# A minibinder against an IrrE N-terminal-like domain

The target is an IrrE N-terminal-like domain-containing protein from Candidatus Moranbacteria.

Target sequence: MYSYRSTIGLFIQPYFFMEIYFEYNDESVRRSIDILRPFLPGIPESMHFRYPEELLAGKDNSSVIENDDHLYDASNMKNALAYLWREKRNVLSNALVAYCEKGGISLYEEYSCAMTFYGPYGFYELPCNIFLNVAMGKDVEFLFETMLHELLHIVLNNQLENLPYVEREKMVDNTFVKIWGDEFPSYEKQLFE

Starting binder, 63 residues: DEEEFEKLLEEVLRFIEYVQKNSDKYDSRYADRFIDSWLRQLKNNFDKETVKKIKKIIYPHFN

Predicted structure:
């Protein structure tokens, strides 16, 4: 029996880093609107989110909606988020990978994070797309934490699937603090505190 | 004021009901993202105890 040969596959492999690619373009903004569209008829006035004027007026057509970059500087926000990710990637990815391995959770090698002007601060589209609304006056640190929060919704999707809302958000926030709390000491849990 | 607070709460509960009625058309968990962002906005306008009260009222309506 060759137990030494069985363990030779444990030699050093290139270190695995999950990647996040940051986007800002007309196609990704339009995709963000398509995700939001089914919910718009029910949105109350008390939820102060920005939406394309055409959709708010009940014109649900496929016309191109122009980005207004000079109002929100989305390209600079994309670059600032990408810079933060590059600076923190080793620590953040290593912690997430270790957590997923321990829990038997599948992790994609690549995710996308797209800038939009519409909807919630952050949202997602399975299996690997994150969207951040840069038009609501939040700084790069808030949006970066929001991105990571949405990433955990995606990564933990199977674990969250059968939980009620409160337990889903609790699991995401607790996981965030567990794996990334040292990097984000000001991170605010949404729940019951 | 108190009437404004109650109207806000009724609107949000109607949104939750809308999402649940139409859950065959989309993943209703995506609606959670609207509620999450709205709760974060509330923290700018209300103290912690008021936000806790709102959460206690709306959370039983989620599934």
């Amino acid at each position: 029996m060759y137990s030494y040969r069985s363990t030779i596959g444990l030699f050093i492999q290139p270190y695995f880093f999950m990647e996040i690619y940051f986007e800002y373009n007309d196609e990704s903004v339009r995709r963000s609107i398509d995700i939001l569209r089914p919910f718009l008829p029910g949105i109350p006035e008390s939820m102060h989110f920005r939406y394309p004027e055409e959709l708010l007026a009940g014109k649900d057509n496929s016309s191109v909606i122009e980005n207004d970059d000079h109002l929100y500087d989305a390209s600079n926000m994309k670059n600032a988020l990408a810079y933060l990710w590059r600076e923190k990637r080793n620590v953040l990815s290593n912690a997430l990978v270790a957590y997923c391995e321990k829990g038997g959770i599948s992790l994609y090698e690549e995710y996308s994070c797209a800038m939009t002007f519409y909807g919630p601060y952050g949202f997602y589209e399975l299996p690997c797309n994150i969207f951040l609304n840069v038009a609501m006056g939040k700084d790069v640190e808030f949006l970066f934490e929001t991105m990571l929060h949405e990433l955990l919704h995606i990564v933990l999707n199977n674990q969250l699937e059968n939980l009620p809302y409160v337990e889903r958000e609790k699991m995401v926030d607790n996981t965030f603090v567990k794996i990334w709390g040292d990097e984000f000491p000001s991170y605010e849990k949404q729940l019951f505190e | 004021d108190e009437e404004e607070f109650e109207k806000l709460l009724e609107e949000v509960l109607r949104f939750i009901e809308y999402v649940q009625k139409n859950s065959d058309k989309y993943d209703s968990r995506y609606a959670d993202r609207f509620i999450d962002s709205w709760l974060r906005q509330l923290k700018n306008n209300f103290d912690k105890e008021t936000v806790k009260k709102i959460k206690k009222i709306i959370y039983p309506h989620f599934n």

The binder has three helices. The first lies along target residues Pro38 to Met47. The second crosses the target's strand region around Tyr124 and reaches His149, Glu150 and His153, while the third approaches target Tyr165 and the C-terminal tail.

All structures and outcomes here are model predictions, and none has been measured. Each variant is built on the baseline, the best design up to that point, and compared with it. Replacements always refer to the binder.

## Helix 1 and its neighbours

Phe15Ile + Phe62Gln is predicted to strongly disfavor binding. In the baseline, Phe15 rests against target Gly42, Ile43, Pro44 and Met47, and Phe62 against target Tyr165. The variant has no reliable pose, so its contacts cannot be read. Both replacements remove an aromatic ring, and either could be responsible.

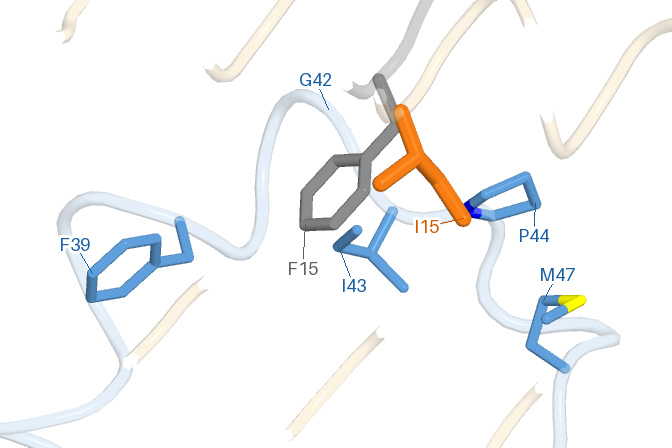
Phe15Ile beside target Phe39, Ile43, Pro44 and Met47, with the old side chain gray, the new one orange and target residues blue. Here and below, any dashes link polar atoms that lie close in one sampled model; some don't hold up in repeat predictions, and the text doesn't count them.

Against the target, the Tyr18Ala + Arg29Val variant is predicted to perform worse than the baseline. Tyr18 covers target Phe39, Pro41 and Gly42 and hydrogen-bonds to the Pro38 backbone, whereas alanine keeps no stable contact. Valine gives up Arg29's hydrogen bond to target Asn157 and only grazes target Tyr124. Both side chains are plausibly too short.

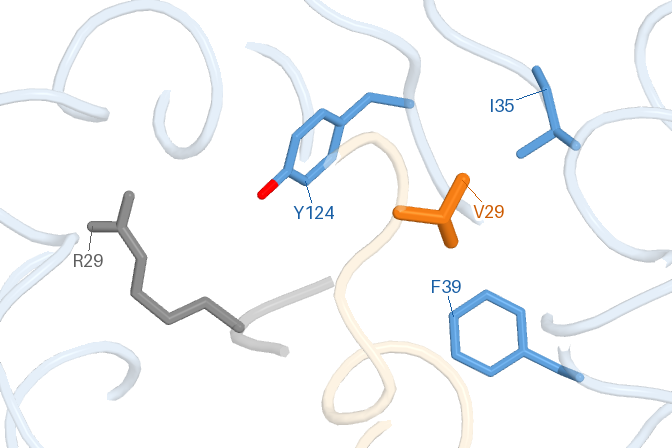
Arg29Val with target Ile35, Phe39 and Tyr124, the old binder laid onto the new pose.

The Ala31Arg + Gln41Glu variant's modelled engagement with the target fades. Ala31 sits against target Phe39, but arginine instead puts a positive charge near target Arg168, where repulsion is likely. Glu41 hydrogen-bonds to target Tyr121 yet loses the glutamine's contact with target Phe49 and its bond to the His48 backbone.

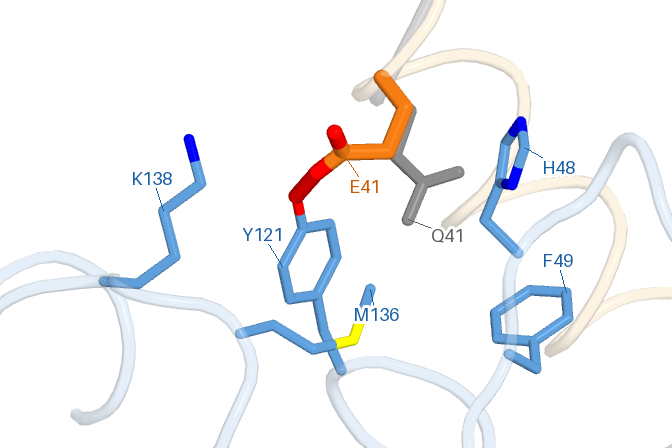
Gln41Glu among target His48, Phe49, Tyr121, Met136 and Lys138.

Relative to the baseline, Glu11Asp + Phe62Tyr strengthens the predicted association. The shorter Asp11 still touches target Pro44 and hydrogen-bonds to Ser46. It gives up a bond to that serine's backbone but no longer sits near target Glu45, which may ease repulsion. Tyr62 keeps the contact with target Tyr165. The credit cannot be divided, and both replacements enter the baseline.

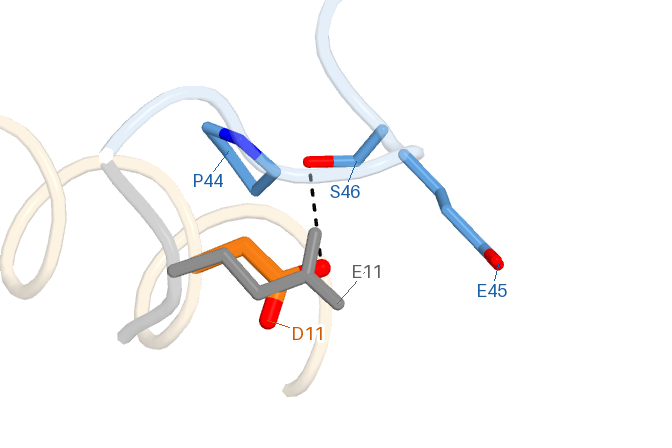
Glu11Asp beside target Pro44, Glu45 and Ser46.

With Phe15Ser + Asp36Glu, the binder is predicted to underperform the baseline by a wide margin. No dependable pose emerges. Serine is too small and polar to replace a ring on the hydrophobic patch at target Ile43 and Met47. Glu36 retains a negative charge at a position near target Glu169, so it too may contribute.

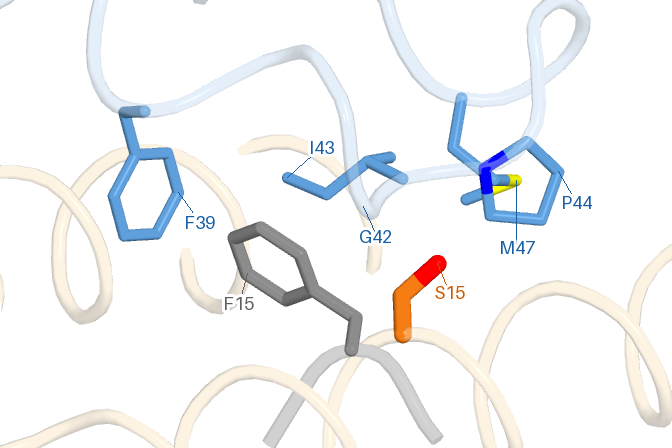
Phe15Ser with target Phe39, Gly42, Ile43, Pro44 and Met47.

## Helix 2 and the flanking contacts

For Asp32Ala + Lys52Arg, the computed verdict is a severely impaired binder. Alanine still touches target Tyr165 but cannot form Asp32's salt bridge with target Arg168. That bridge appears to be worth more than relief from nearby target Glu169. Position 52 only brushes the target's tail with either side chain, making the lost bridge the likelier cause.

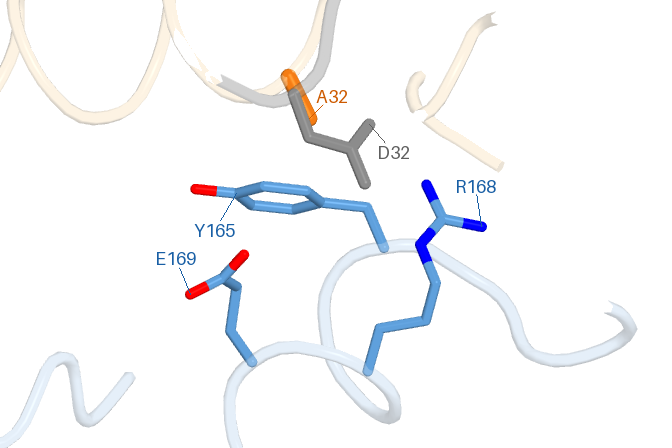
Asp32Ala with target Tyr165, Arg168 and Glu169.

Arg33Leu + Lys43Glu in the binding region strongly disfavors binding in the model. Leucine keeps Arg33's contacts with target Pro120, Phe123 and Tyr124, but loses the salt bridges to Glu150 and Glu169 and the hydrogen bond to His153. Glu43 turns a salt bridge with target Glu188 into a like-charge encounter. Both changes remove positive charge facing acidic residues, which probably explains the drop.

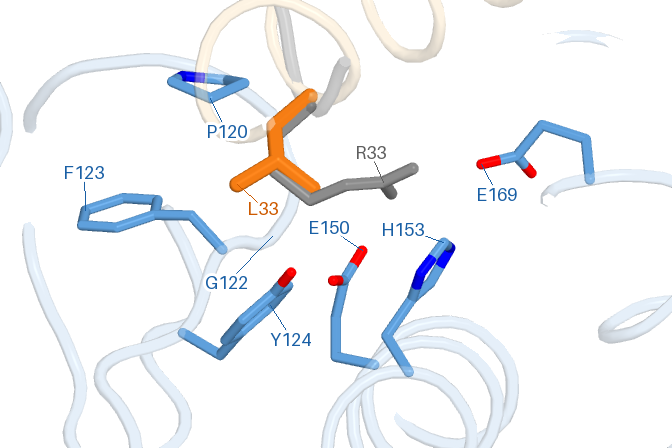
Arg33Leu among target Pro120, Phe123, Tyr124, Glu150, His153 and Glu169.

The Phe15Leu + Tyr30Lys variant is predicted to perform far worse than the baseline. Its placement on the target is uncertain. Lysine puts a charge where Tyr30 meets target Phe39 and Tyr124 and bonds to the Leu126 backbone. Isoleucine, serine and leucine at position 15 have now all accompanied a lost pose, suggesting that the ring matters, although each came with another replacement.

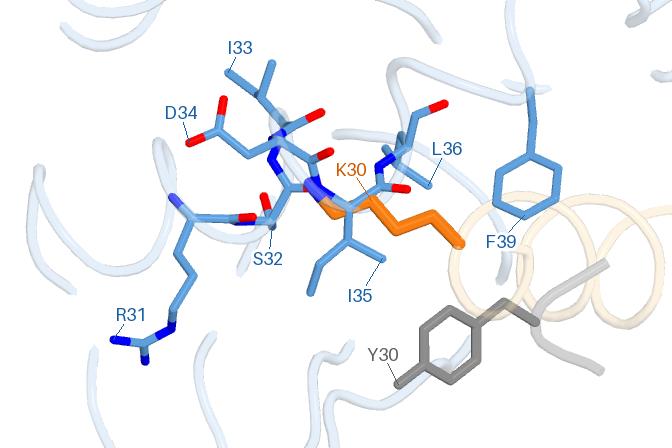
Tyr30Lys near target Ile35, Leu36 and Phe39, the variant laid onto the earlier design's pose.

Predicted engagement weakens for Leu8Ile + Tyr62Phe. Position 8 only skims target Ser46 in both designs, and either ring at 62 lies against target Tyr165, so these contacts do not explain the result. Elsewhere, Arg40 loses its hydrogen bond to target Thr146. A preference for Tyr62 fits both variants that exchange these rings, but neither isolates it.

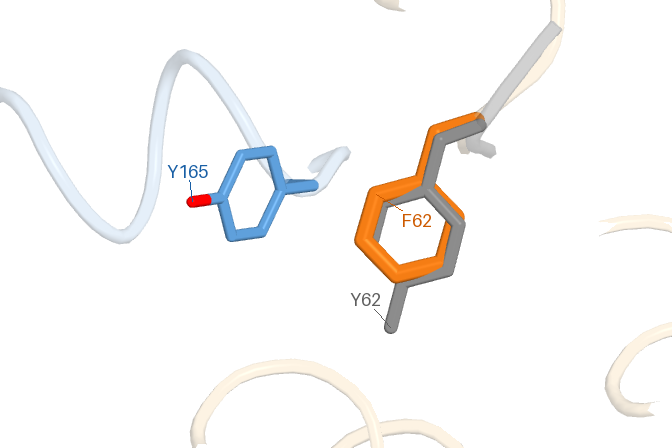
Tyr62Phe beside target Tyr165.

Compared with the baseline, Arg29Val + Ser37Phe greatly weakens the modelled association. The complex has no trustworthy pose. Ser37 normally nestles against target Phe49, Pro120 and Tyr121 and hydrogen-bonds to the Tyr121 backbone, and a phenyl ring is probably too large there. Valine again removes the arginine that reaches target Asn157.

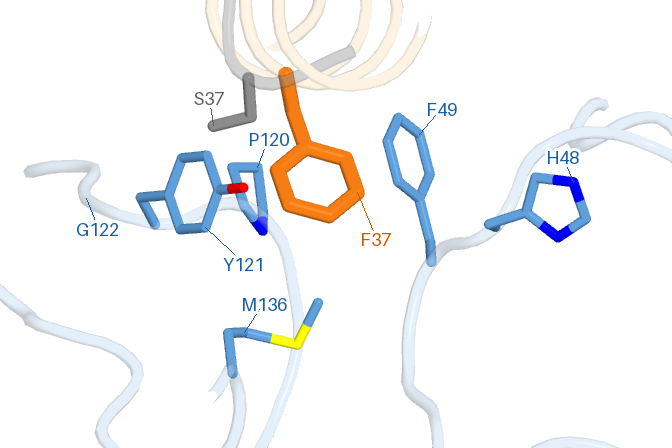
Ser37Phe among target Phe49, Pro120, Tyr121 and Met136.

## The target's tail and the Tyr121 region

With Asp36Ser + Lys55Gln, the binder is expected to outperform the baseline. Ser36 removes a negative charge near target Glu169 and hydrogen-bonds to target Tyr165 and Gln190, so a small neutral group seems to suit this spot. Gln55 trades the lysine's contacts with target Gln190 and Leu191 for one with Phe192. Either could supply the gain, and both are carried forward.

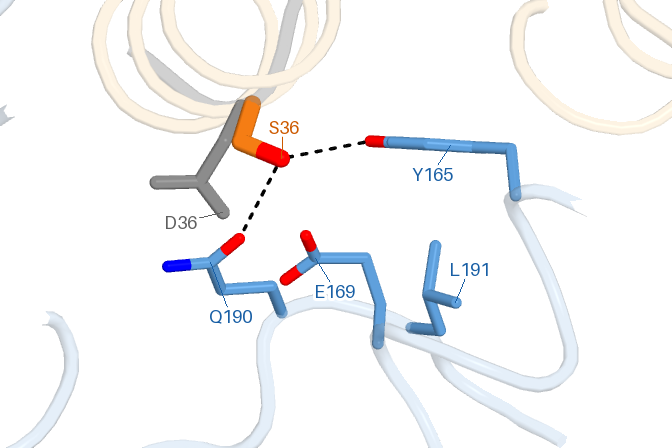
Asp36Ser with target Tyr165, Glu169, Gln190 and Leu191.

The predicted verdict on Ser37Pro + Gln41Asn is a greatly impaired binder. Proline keeps the serine's neighbours but loses the hydrogen bond to the target Tyr121 backbone, and may distort helix 2. Gln41 touches target Tyr121 and Met136 in this baseline, while the shorter asparagine holds no lasting contact.

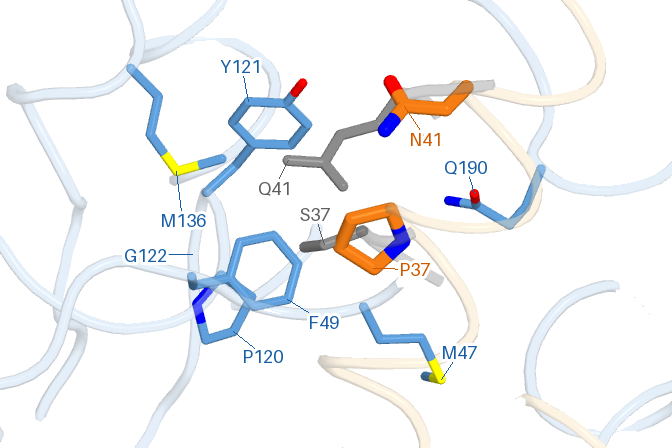
Ser37Pro + Gln41Asn with target Phe49, Pro120, Tyr121 and Met136.

## Around target Phe39 and the interface rim

Ala31Arg + Phe34Tyr + Leu39Val + Asn63Glu is computed to strongly disfavor binding. Arg31 again leaves target Phe39 and approaches target Arg168. Tyr34 stays against target Leu36, Ile43, Phe49 and Pro120 and adds Gly119, but loses Phe39, and its hydroxyl may be unwelcome in so hydrophobic a pocket. Binder position 39 remains marginal, and Glu63 loses the contact with target Pro164. No single cause can be assigned.

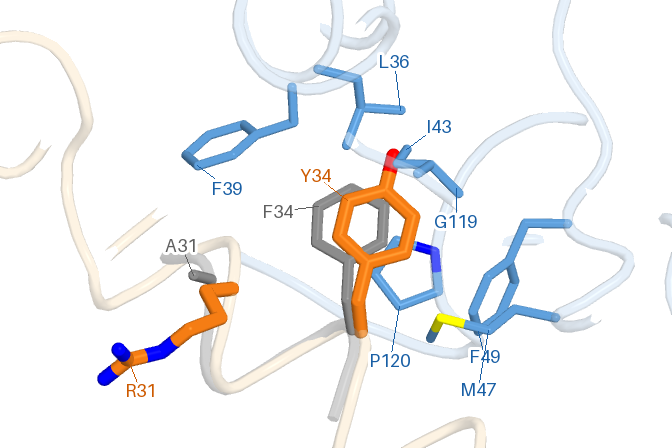
Phe34Tyr and Ala31Arg with target Leu36, Phe39, Ile43, Phe49 and Pro120.

Against the target, Tyr18Phe + Tyr30Gln is predicted to perform on par with the baseline. Phe18 still covers target Phe39, Pro41 and Gly42 without the hydrogen bond to Pro38, suggesting that the ring matters more than the hydroxyl. Gln30 keeps contact with target Phe39 and bonds to the backbone of Tyr124 instead of Leu126. Neither replacement is kept from this variant.

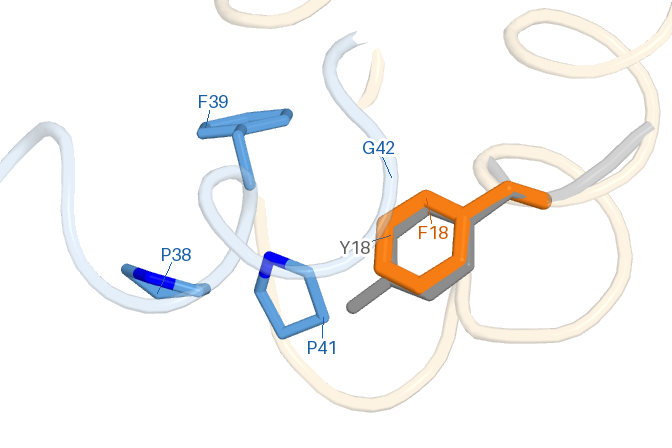
Tyr18Phe beside target Pro38, Phe39, Pro41 and Gly42.

The Tyr26Val + Tyr30Gln + Trp38Phe + Asn44Glu variant's predicted engagement intensifies. The smaller Val26 and Phe38 preserve their predecessors' contacts, Val26 with target Pro38 and Phe39, and Phe38 with target Met47. Gln30 again bonds to the target Tyr124 backbone. Where Asn44 hardly reaches the target, Glu44 forms a salt bridge with Lys138. That bridge is a plausible source of the gain, though it is not tested alone. All four replacements are kept.

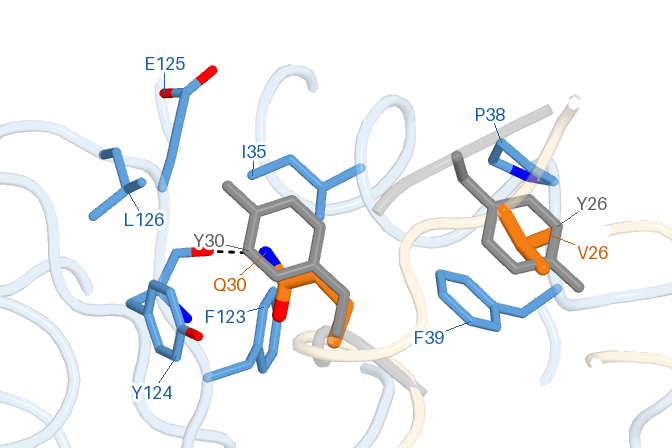
Tyr30Gln and Tyr26Val with target Pro38, Phe39, Tyr124 and Leu126.

## What the predictions favor

This last variant is the best overall, with a confidently modelled interface and a predicted result far better than the start. It carries Glu11Asp + Tyr26Val + Tyr30Gln + Asp36Ser + Trp38Phe + Lys55Gln + Phe62Tyr together with Asn44Glu.

Final binder: DEEEFEKLLEDVLRFIEYVQKNSDKVDSRQADRFISSFLRQLKENFDKETVKKIQKIIYPHYN

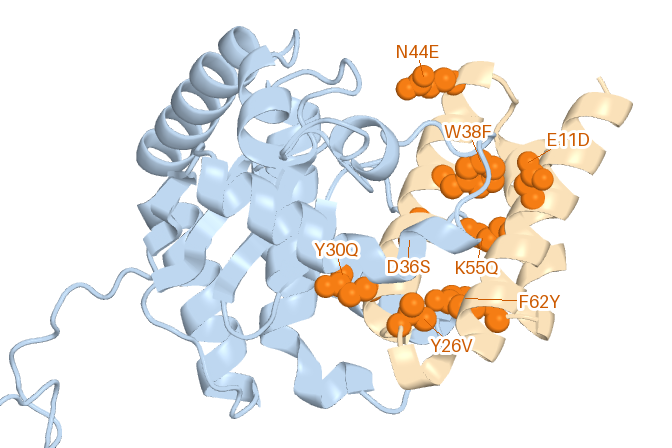
The whole final complex, target pale blue and binder pale orange, with side chains that differ from the start as orange spheres.

Because replacements always come in groups, the preferences at single positions are inferences. On the hydrophobic surface around target Phe39, Ile43 and Met47, the predictions favor phenylalanine at binder positions 15 and 34, an aromatic ring at 18 and a small residue at 31. Smaller side chains than the original ones are tolerated at 26, 30 and 38. Near target Tyr121 they favor Ser37 and Gln41, and against target Tyr165 a ring at 62, possibly best as tyrosine.

They also favor matched charges: binder Arg33 with target Glu150 and Glu169, Asp32 with target Arg168, Lys43 with target Glu188, and Glu44 with target Lys138. Binder Arg29 supplies a long polar reach to target Asn157, while a neutral Ser36 and a short Asp11 appear to limit repulsion from target acids.

The changes to avoid, by these predictions, are removing the ring at binder position 15 or 18, placing bulk or proline at 37, shortening 29 or 41, adding positive charge at 31, and breaking the salt bridges at 32, 33 or 43.